Q: How does an antibody grip a surface where exposed hydrophobic side chains lie among both acidic and basic ones? That is the problem posed by this ClpX-type ZB domain-containing protein from unclassified Candidatus Rokubacteria.

Target: MGDADNRRPQLDVGIEALIEEMVPEALCDACLAFAFEVALDDVHAAVPRVLQASLRFTRKSSECFRCARTLELLTMR

Starting antibody Fv: VH: QVQLVQSGAEVKKPGASVKVSCKAFGYNFTSRMFHWVRQAPGQGLEWVGWILIRYDNTNYAQKFQGRVTMTRDTSISTAYMELSRLRSDDTAVYYCARMRRGSQPFSIWGQGTMVTVSS VL: DIQMTQSPSSVSASVGDRVTIACRASESIFKALNWYQQRPGKAPQLLIYAASKLQSGVPSRFSGSGSGTDFTLTINSLQPEDFATYYCQQYARLRKTFGGGTKLEIK

Predicted complex (target, then binder):
Amino acid sequence: MGDADNRRPQLDVGIEALIEEMVPEALCDACLAFAFEVALDDVHAAVPRVLQASLRFTRKSSECFRCARTLELLTMR
Amino acid sequence: QVQLVQSGAEVKKPGASVKVSCKAFGYNFTSRMFHWVRQAPGQGLEWVGWILIRYDNTNYAQKFQGRVTMTRDTSISTAYMELSRLRSDDTAVYYCARMRRGSQPFSIWGQGTMVTVSS
Amino acid sequence: DIQMTQSPSSVSASVGDRVTIACRASESIFKALNWYQQRPGKAPQLLIYAASKLQSGVPSRFSGSGSGTDFTLTINSLQPEDFATYYCQQYARLRKTFGGGTKLEIK
């Protein structure tokens, strides 16, 4: 466990935890914003940081569990 | 193979605090969210809050803000919920619960801890 | 918070009956809905997730349906072990909420 994990934004670590909790289902960025009750721009900033911080996550074309639209979703490898 | 084992029943007086423990057996303690849910006798389930074990992030239901603290000790794979300034209507069974990574969600609950608040 | 409204609050039924329990969300949760069974003195157990998917080991007489705001749990041909309290629960948001429960009693 690295110290960098302890200094990461709460939204980033929350998104990681939610995606892990929801496997194999995933949410698009707008539905992540819904889940966390944050602005979409906050999620748009957070997802690249999540991808940069961990190889466990990727973008994959998949159906969003909440809105049913097929988009490039943050998922686990 | 994941099990959640909670601490034993507690009897408390109004105004006291209680700390309930939930020990996790199996892999993944640090990569998961733990939820706390309570149930007063004869009543429904009430969500208290969650803790993200890896980063010690918490979110509490509004009615418990200022009275509940959720913590963890990763060295012994144990999550805690402490409720302060107890009142008789805090009498309930308190459950910890979590979800299993890599498989279908979700039926991992502790056995419950009865907390009785009486004068 | 998303309010979850269950109905009825209780129902009396006989072994072999078909029972339907309703759950309504105050906002769309698409399919992010769990159903739990709780037998007296026991922790809740997950029956159905994603509105309609049966948890491993759950008998096929249980089924769930719905999307958006309106959801149902159906139990076909009730068995003695099915007399319990049932809860819906949304997981579309991190702040979880439960329905008030439906107690299923032997007539």

A: The structures and binding outcomes here are all computed predictions, not measurements. H: and L: mark the binder's heavy and light chains, each numbered sequentially, and target residues have no prefix. At the start, the heavy chain meets the helix bearing V13, A17 and E21, while the light chain covers F34 through E37 and the loop around F65.

Q: Should R to K at position H:32, with Y to Q at position H:55, be avoided?

A: Not necessarily; the pair is predicted to be neutral. H:R32 only grazes E20, and lysine finds no steady partner. At H:55, glutamine keeps tyrosine's contact with V13 but loses its hydrogen bond to R8. The start remains the baseline, meaning the best design so far.

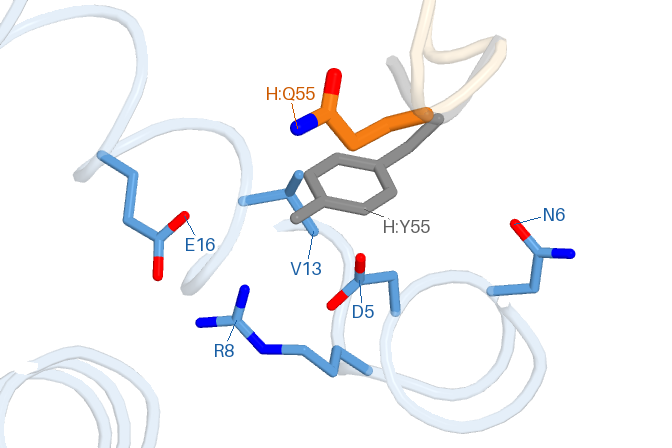
Y to Q at position H:55 near R8 and V13, with the old side chain gray, the new one orange and target residues blue. Throughout, dashed lines are the polar contacts of just the one model drawn; the text follows the consensus of the predictions, so the two can differ.

Q: Do L to S at position H:52 and N to Y at position H:57 do anything to binding at all?

A: Yes, together they strengthen predicted binding and become the baseline. In CDR-H2, serine gives up leucine's packing against V13 and A17, while tyrosine adds G14 to asparagine's contacts with Q10 and V13. The binder shifts, gaining a salt bridge from H:R54 to E20 and contact between H:Y55 and E16, though H:M33 leaves A17 and L:K31 leaves F65. The loop may fit the helix better, but neither edit can be credited alone.

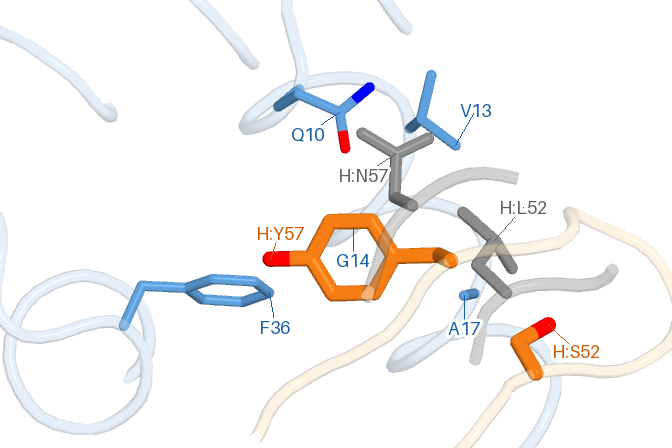
L to S at position H:52 and N to Y at position H:57, beside Q10, V13, G14 and A17.

Q: True or false: L to V at position L:94 makes a weaker binder.

A: False, it is predicted to bind more strongly, and valine is kept. Both residues rest against A35 and F36 from CDR-L3 and make a backbone hydrogen bond with A35, so the contacts don't explain the gain.

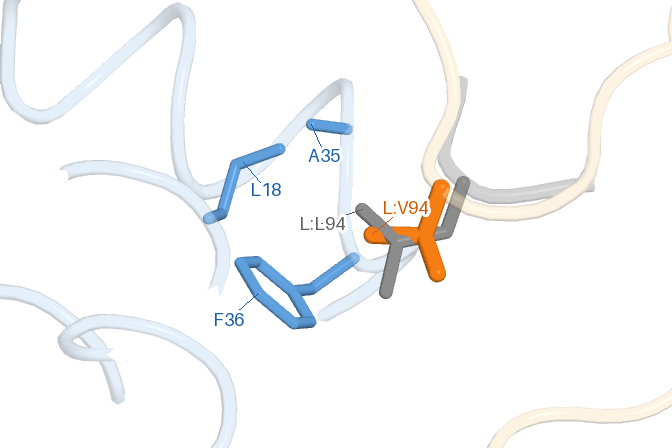
L to V at position L:94, with L18, A35 and F36.

Q: How would you describe the impact of I to L at position L:29 plus A to V at position L:50?

A: Negligible, the predictions suggest, so the baseline stands. Either residue at L:29 just brushes R66, and either at L:50 lies against F65. These hydrophobic swaps add no new partner.

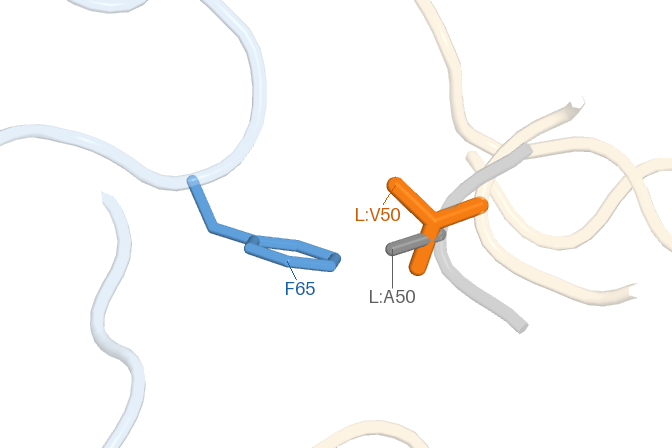
A to V at position L:50, next to F65.

Q: Is the variant with Y to W at position H:57 and V to L at position L:94 a poorer binder than the baseline?

A: Yes, it is predicted to be poorer. Tryptophan leaves V13 and reaches R8, P9 and F36, and leucine adds L18. The binder moves and forms new polar contacts with R7 and E21, yet the wider reach doesn't pay. Leucine undoes an earlier gain, so tryptophan's own effect is unclear.

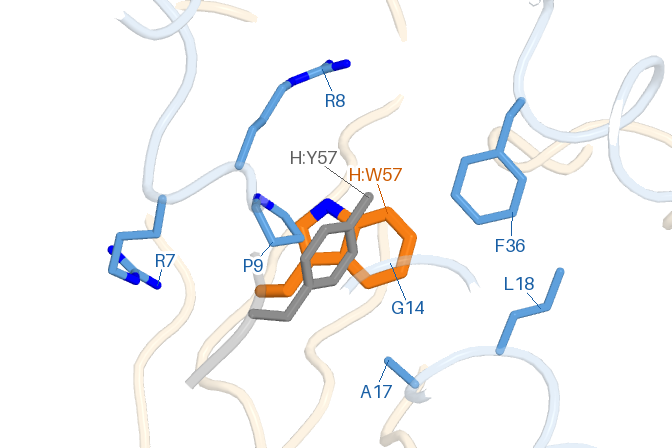
Y to W at position H:57, among R8, P9, G14, A17 and F36.

Q: Should R to W at position H:101 be avoided?

A: Not necessarily; predicted binding is about level, and the edit isn't kept. In CDR-H3, arginine touches E21 and hydrogen-bonds to the E20 backbone, whereas tryptophan lies against L18 and M22. Hydrogen bonds to E21 and E25 appear elsewhere as L:A50 loses F65, so gains and losses may cancel.

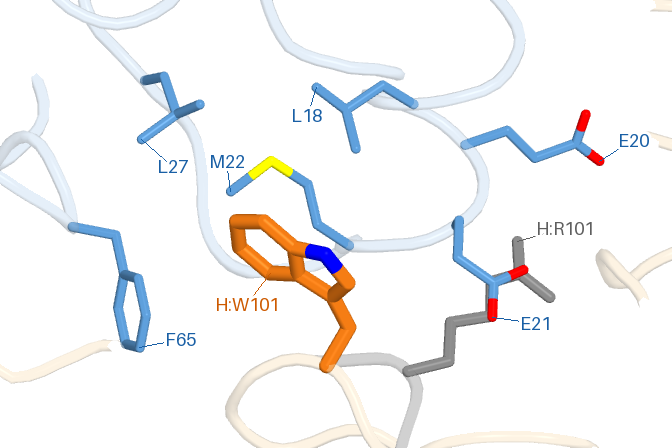
R to W at position H:101, with L18, E20, E21 and M22.

Q: Does S to E at position L:28 do anything to binding at all?

A: Not really, it's computed to be neutral, and serine stays. This CDR-L1 position hydrogen-bonds to R66 through its backbone, which either residue can do. The added negative charge forms no salt bridge.

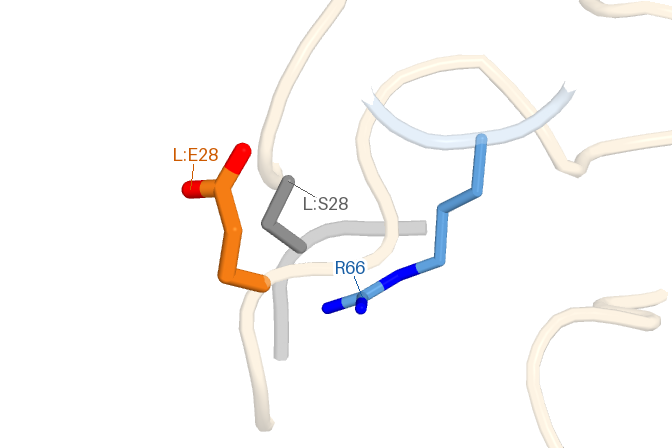
S to E at position L:28, beside R66.

Q: True or false: R to Y at position L:93 weakens the binder.

A: True, it is predicted to be far weaker. Arginine forms a salt bridge with E37 and a hydrogen bond to the F34 backbone. Tyrosine loses both, although it still touches F34 and A35 and hydrogen-bonds to R66. The backbone bonds from L:V94 to A35 and L:S28 to R66 also go, as does the contact of L:I2 with F34. Arginine seems to anchor this whole region.

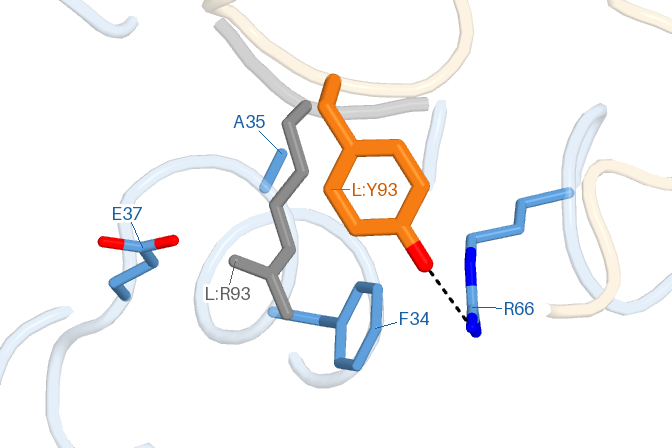
R to Y at position L:93, with F34, A35, E37 and R66.

Q: What is the impact of Y to P at position H:57 together with V to A at position L:94?

A: Strongly negative, by prediction. Proline retains V13 but loses G14 and A17, while alanine keeps the backbone bond and F36 but stops packing against A35. Lost packing is a plausible cause, and proline may also strain its loop, but this trial can't separate the edits.

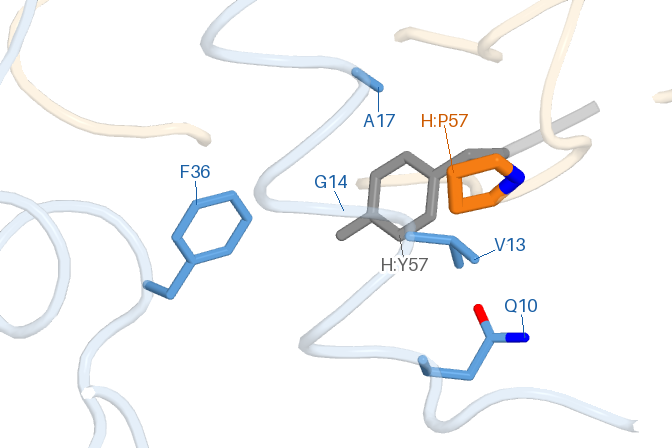
Y to P at position H:57, near V13, G14 and A17.

Q: Is the variant with M to N at position H:33 a poorer binder than the baseline?

A: No, it is modelled as equivalent, and methionine remains. Both CDR-H1 residues contact E21, and asparagine adds hydrogen bonds to E21 and the A17 backbone. Those may only repay the cost of taking a polar amide out of water.

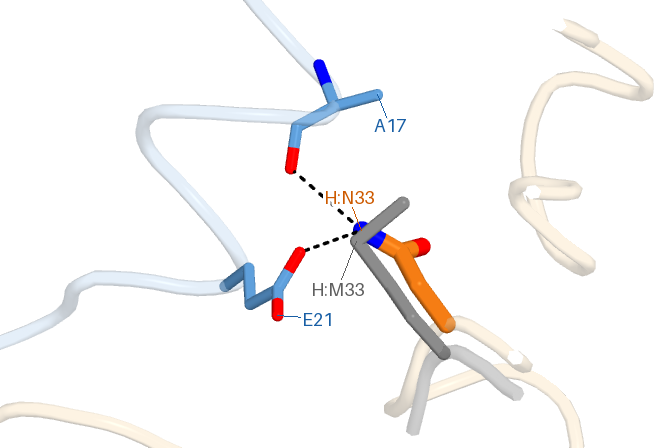
M to N at position H:33, with A17 and E21.

Q: Should A to R at position L:92 be avoided?

A: Yes, predicted binding drops sharply. Alanine only skims F34, A35 and R66. Arginine presses against F34 and R66, bringing two positive charges together, and the light chain loses other contacts with F34, R66 and A68. Repulsion and crowding probably outweigh a new backbone bond between H:G102 and V23.

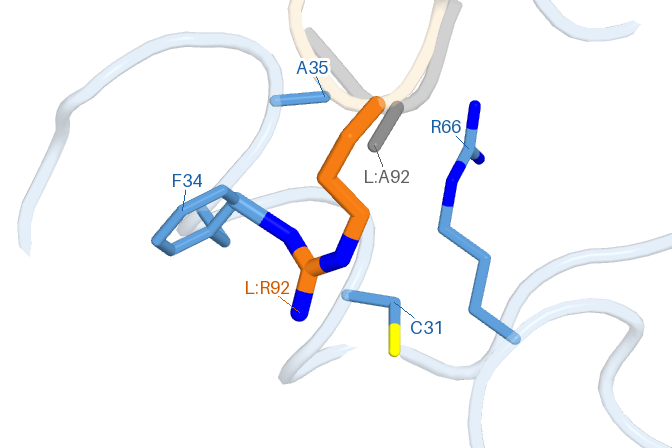
A to R at position L:92, among F34, A35 and R66.

Q: Do I to E at position L:29 and R to K at position L:93 do anything to binding?

A: Not really, the prediction is neutral, and neither is kept. L:29 still hardly reaches R66. Lysine loses the hydrogen bond to F34 but preserves the packing and the E37 salt bridge, suggesting that charge matters more here than that bond.

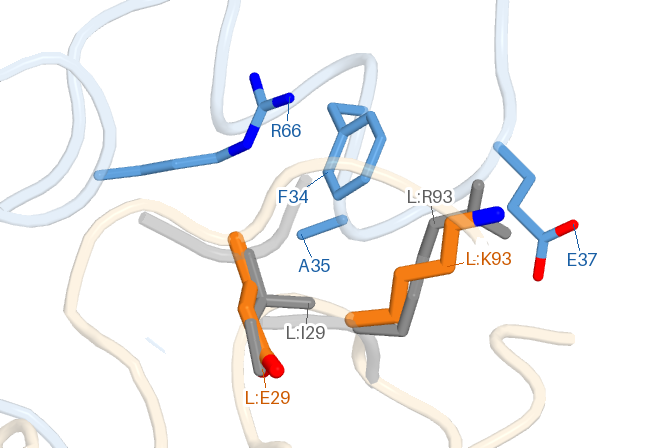
I to E at position L:29 and R to K at position L:93, with F34, E37 and R66.

Q: True or false: V to M at position L:94 gives a weaker binder.

A: True, predicted binding weakens. Methionine keeps valine's contacts with A35 and F36 and extends to L18. Since leucine also trails valine, a compact, beta-branched side chain may fit better than a longer, more flexible one.

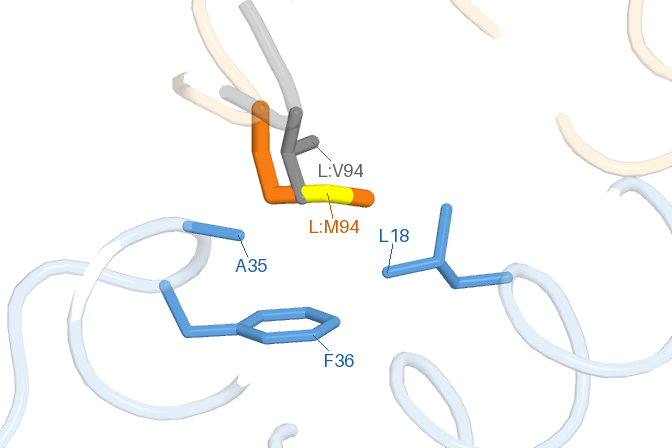
V to M at position L:94, near L18, A35 and F36.

Q: How would you describe the impact of M to Y at position H:33?

A: Negative, according to the prediction. Both residues lie against E21, so the contacts offer no clear reason. Perhaps a rigid ring is too bulky for a space that accepts methionine or asparagine.

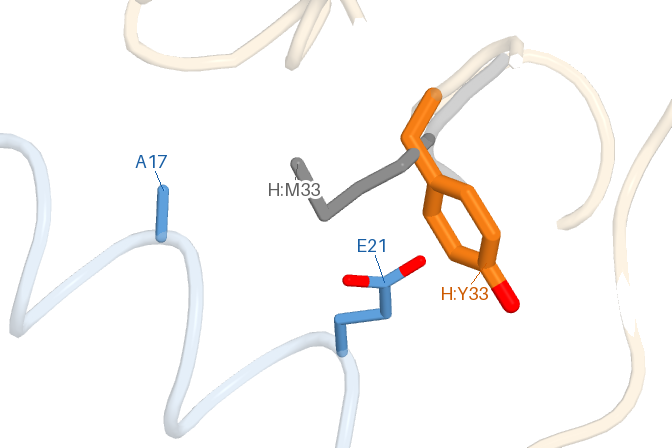
M to Y at position H:33, beside A17 and E21.

Q: Is the variant with R to Y at position H:54 and R to I at position L:93 a poorer binder?

A: Yes, it is expected to be poorer. Tyrosine makes no lasting contact, giving up the E20 salt bridge along with arginine's unfavorable closeness to R56. Isoleucine keeps F34 and A35 but loses E37, and L:V94 loses its backbone bond. A new salt bridge from L:K96 to E21 apparently can't compensate, though each edit's share is unknown.

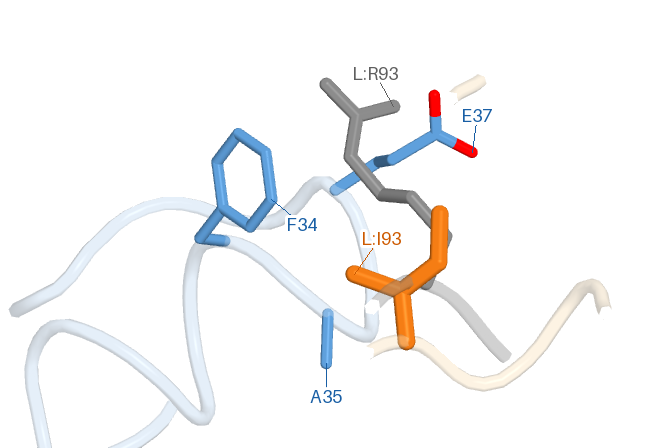
R to I at position L:93, with F34, A35 and E37.

Q: Should Y to D at position L:91 be avoided?

A: No, it boosts predicted binding and joins the baseline. Tyrosine rests on F65, whereas aspartate only grazes R66. L:A50 also leaves F65, while H:Y55 gains contact with E20 and the H:M33 backbone bonds to E21. A negative charge near R66 may help, or removing the ring may let the heavy chain settle against the helix.

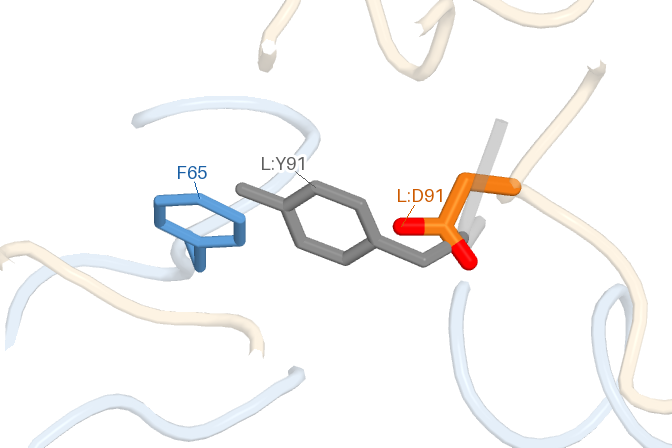
Y to D at position L:91, next to F65.

Q: Do R to K at position H:54 and R to G at position L:93 do anything to binding?

A: Yes, they are predicted to weaken it. Lysine reproduces arginine's contacts, including the E20 salt bridge. Glycine loses F34 and E37 and scarcely reaches A35, despite some new packing elsewhere in the interface. That makes L:93 the likelier cause, though the edits aren't separated.

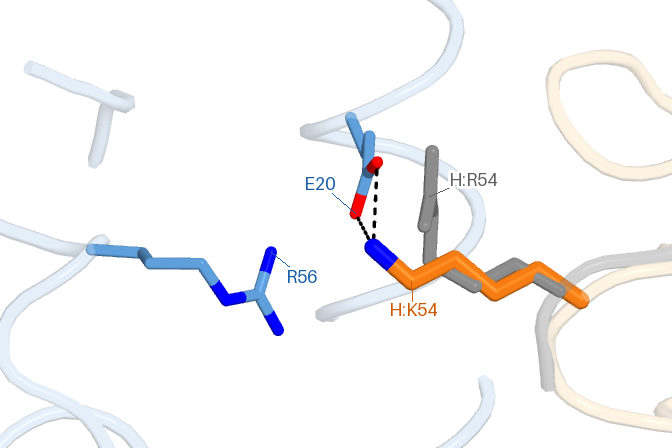
R to K at position H:54, with E20 and R56.

Q: True or false: M to T at position H:99 makes a weaker binder.

A: False; predicted binding barely shifts, and the baseline holds. Methionine hardly meets E21, while threonine packs against it and donates a hydrogen bond. H:R32 also gains a salt bridge to E21. As at H:33, extra polar contacts with this glutamate may merely replace those it makes with water.

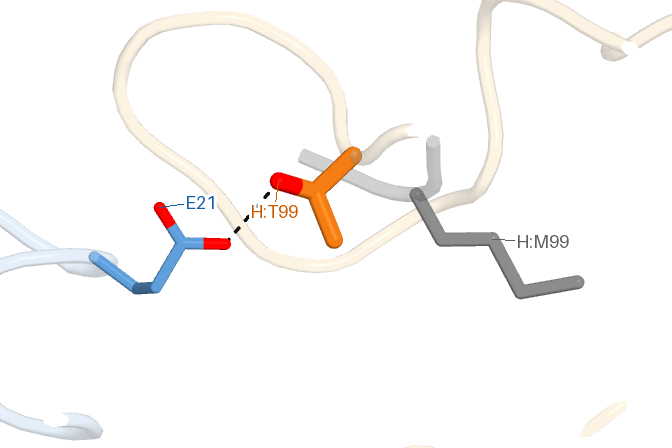
M to T at position H:99, beside E21.

Q: Which design comes out best overall?

A: The one carrying H:S52, H:Y57, L:D91 and L:V94. It is predicted to bind far better than the start, with a confidently modelled interface.

Its sequence: VH: QVQLVQSGAEVKKPGASVKVSCKAFGYNFTSRMFHWVRQAPGQGLEWVGWISIRYDYTNYAQKFQGRVTMTRDTSISTAYMELSRLRSDDTAVYYCARMRRGSQPFSIWGQGTMVTVSS VL: DIQMTQSPSSVSASVGDRVTIACRASESIFKALNWYQQRPGKAPQLLIYAASKLQSGVPSRFSGSGSGTDFTLTINSLQPEDFATYYCQQDARVRKTFGGGTKLEIK

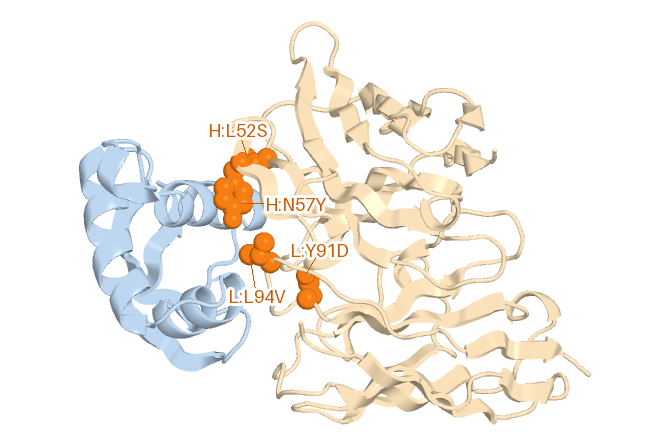
The whole final complex, with the target pale blue, the binder pale orange and side chains that differ from the start as orange spheres.

Q: What does this target want from a binder?

A: In CDR-L3, the predictions favor a positive side chain at L:93 to pair with E37, and compact valine at L:94 against A35 and F36, with its backbone bonded to A35. They also favor keeping small alanine at L:92 and choosing aspartate over tyrosine at L:91.

Along the helix, they favor serine at H:52 combined with tyrosine at H:57, which covers V13 and G14. In that arrangement H:R54 pairs with E20, H:Y55 lies along the helix, and H:33 meets E21, where methionine or asparagine serves.

They argue against removing the charge at L:93, placing arginine at L:92 beside R66, lengthening L:94, or putting tyrosine at H:33. Extra contacts alone are a poor guide, since added side-chain hydrogen bonds to E21 leave predicted binding about where it is.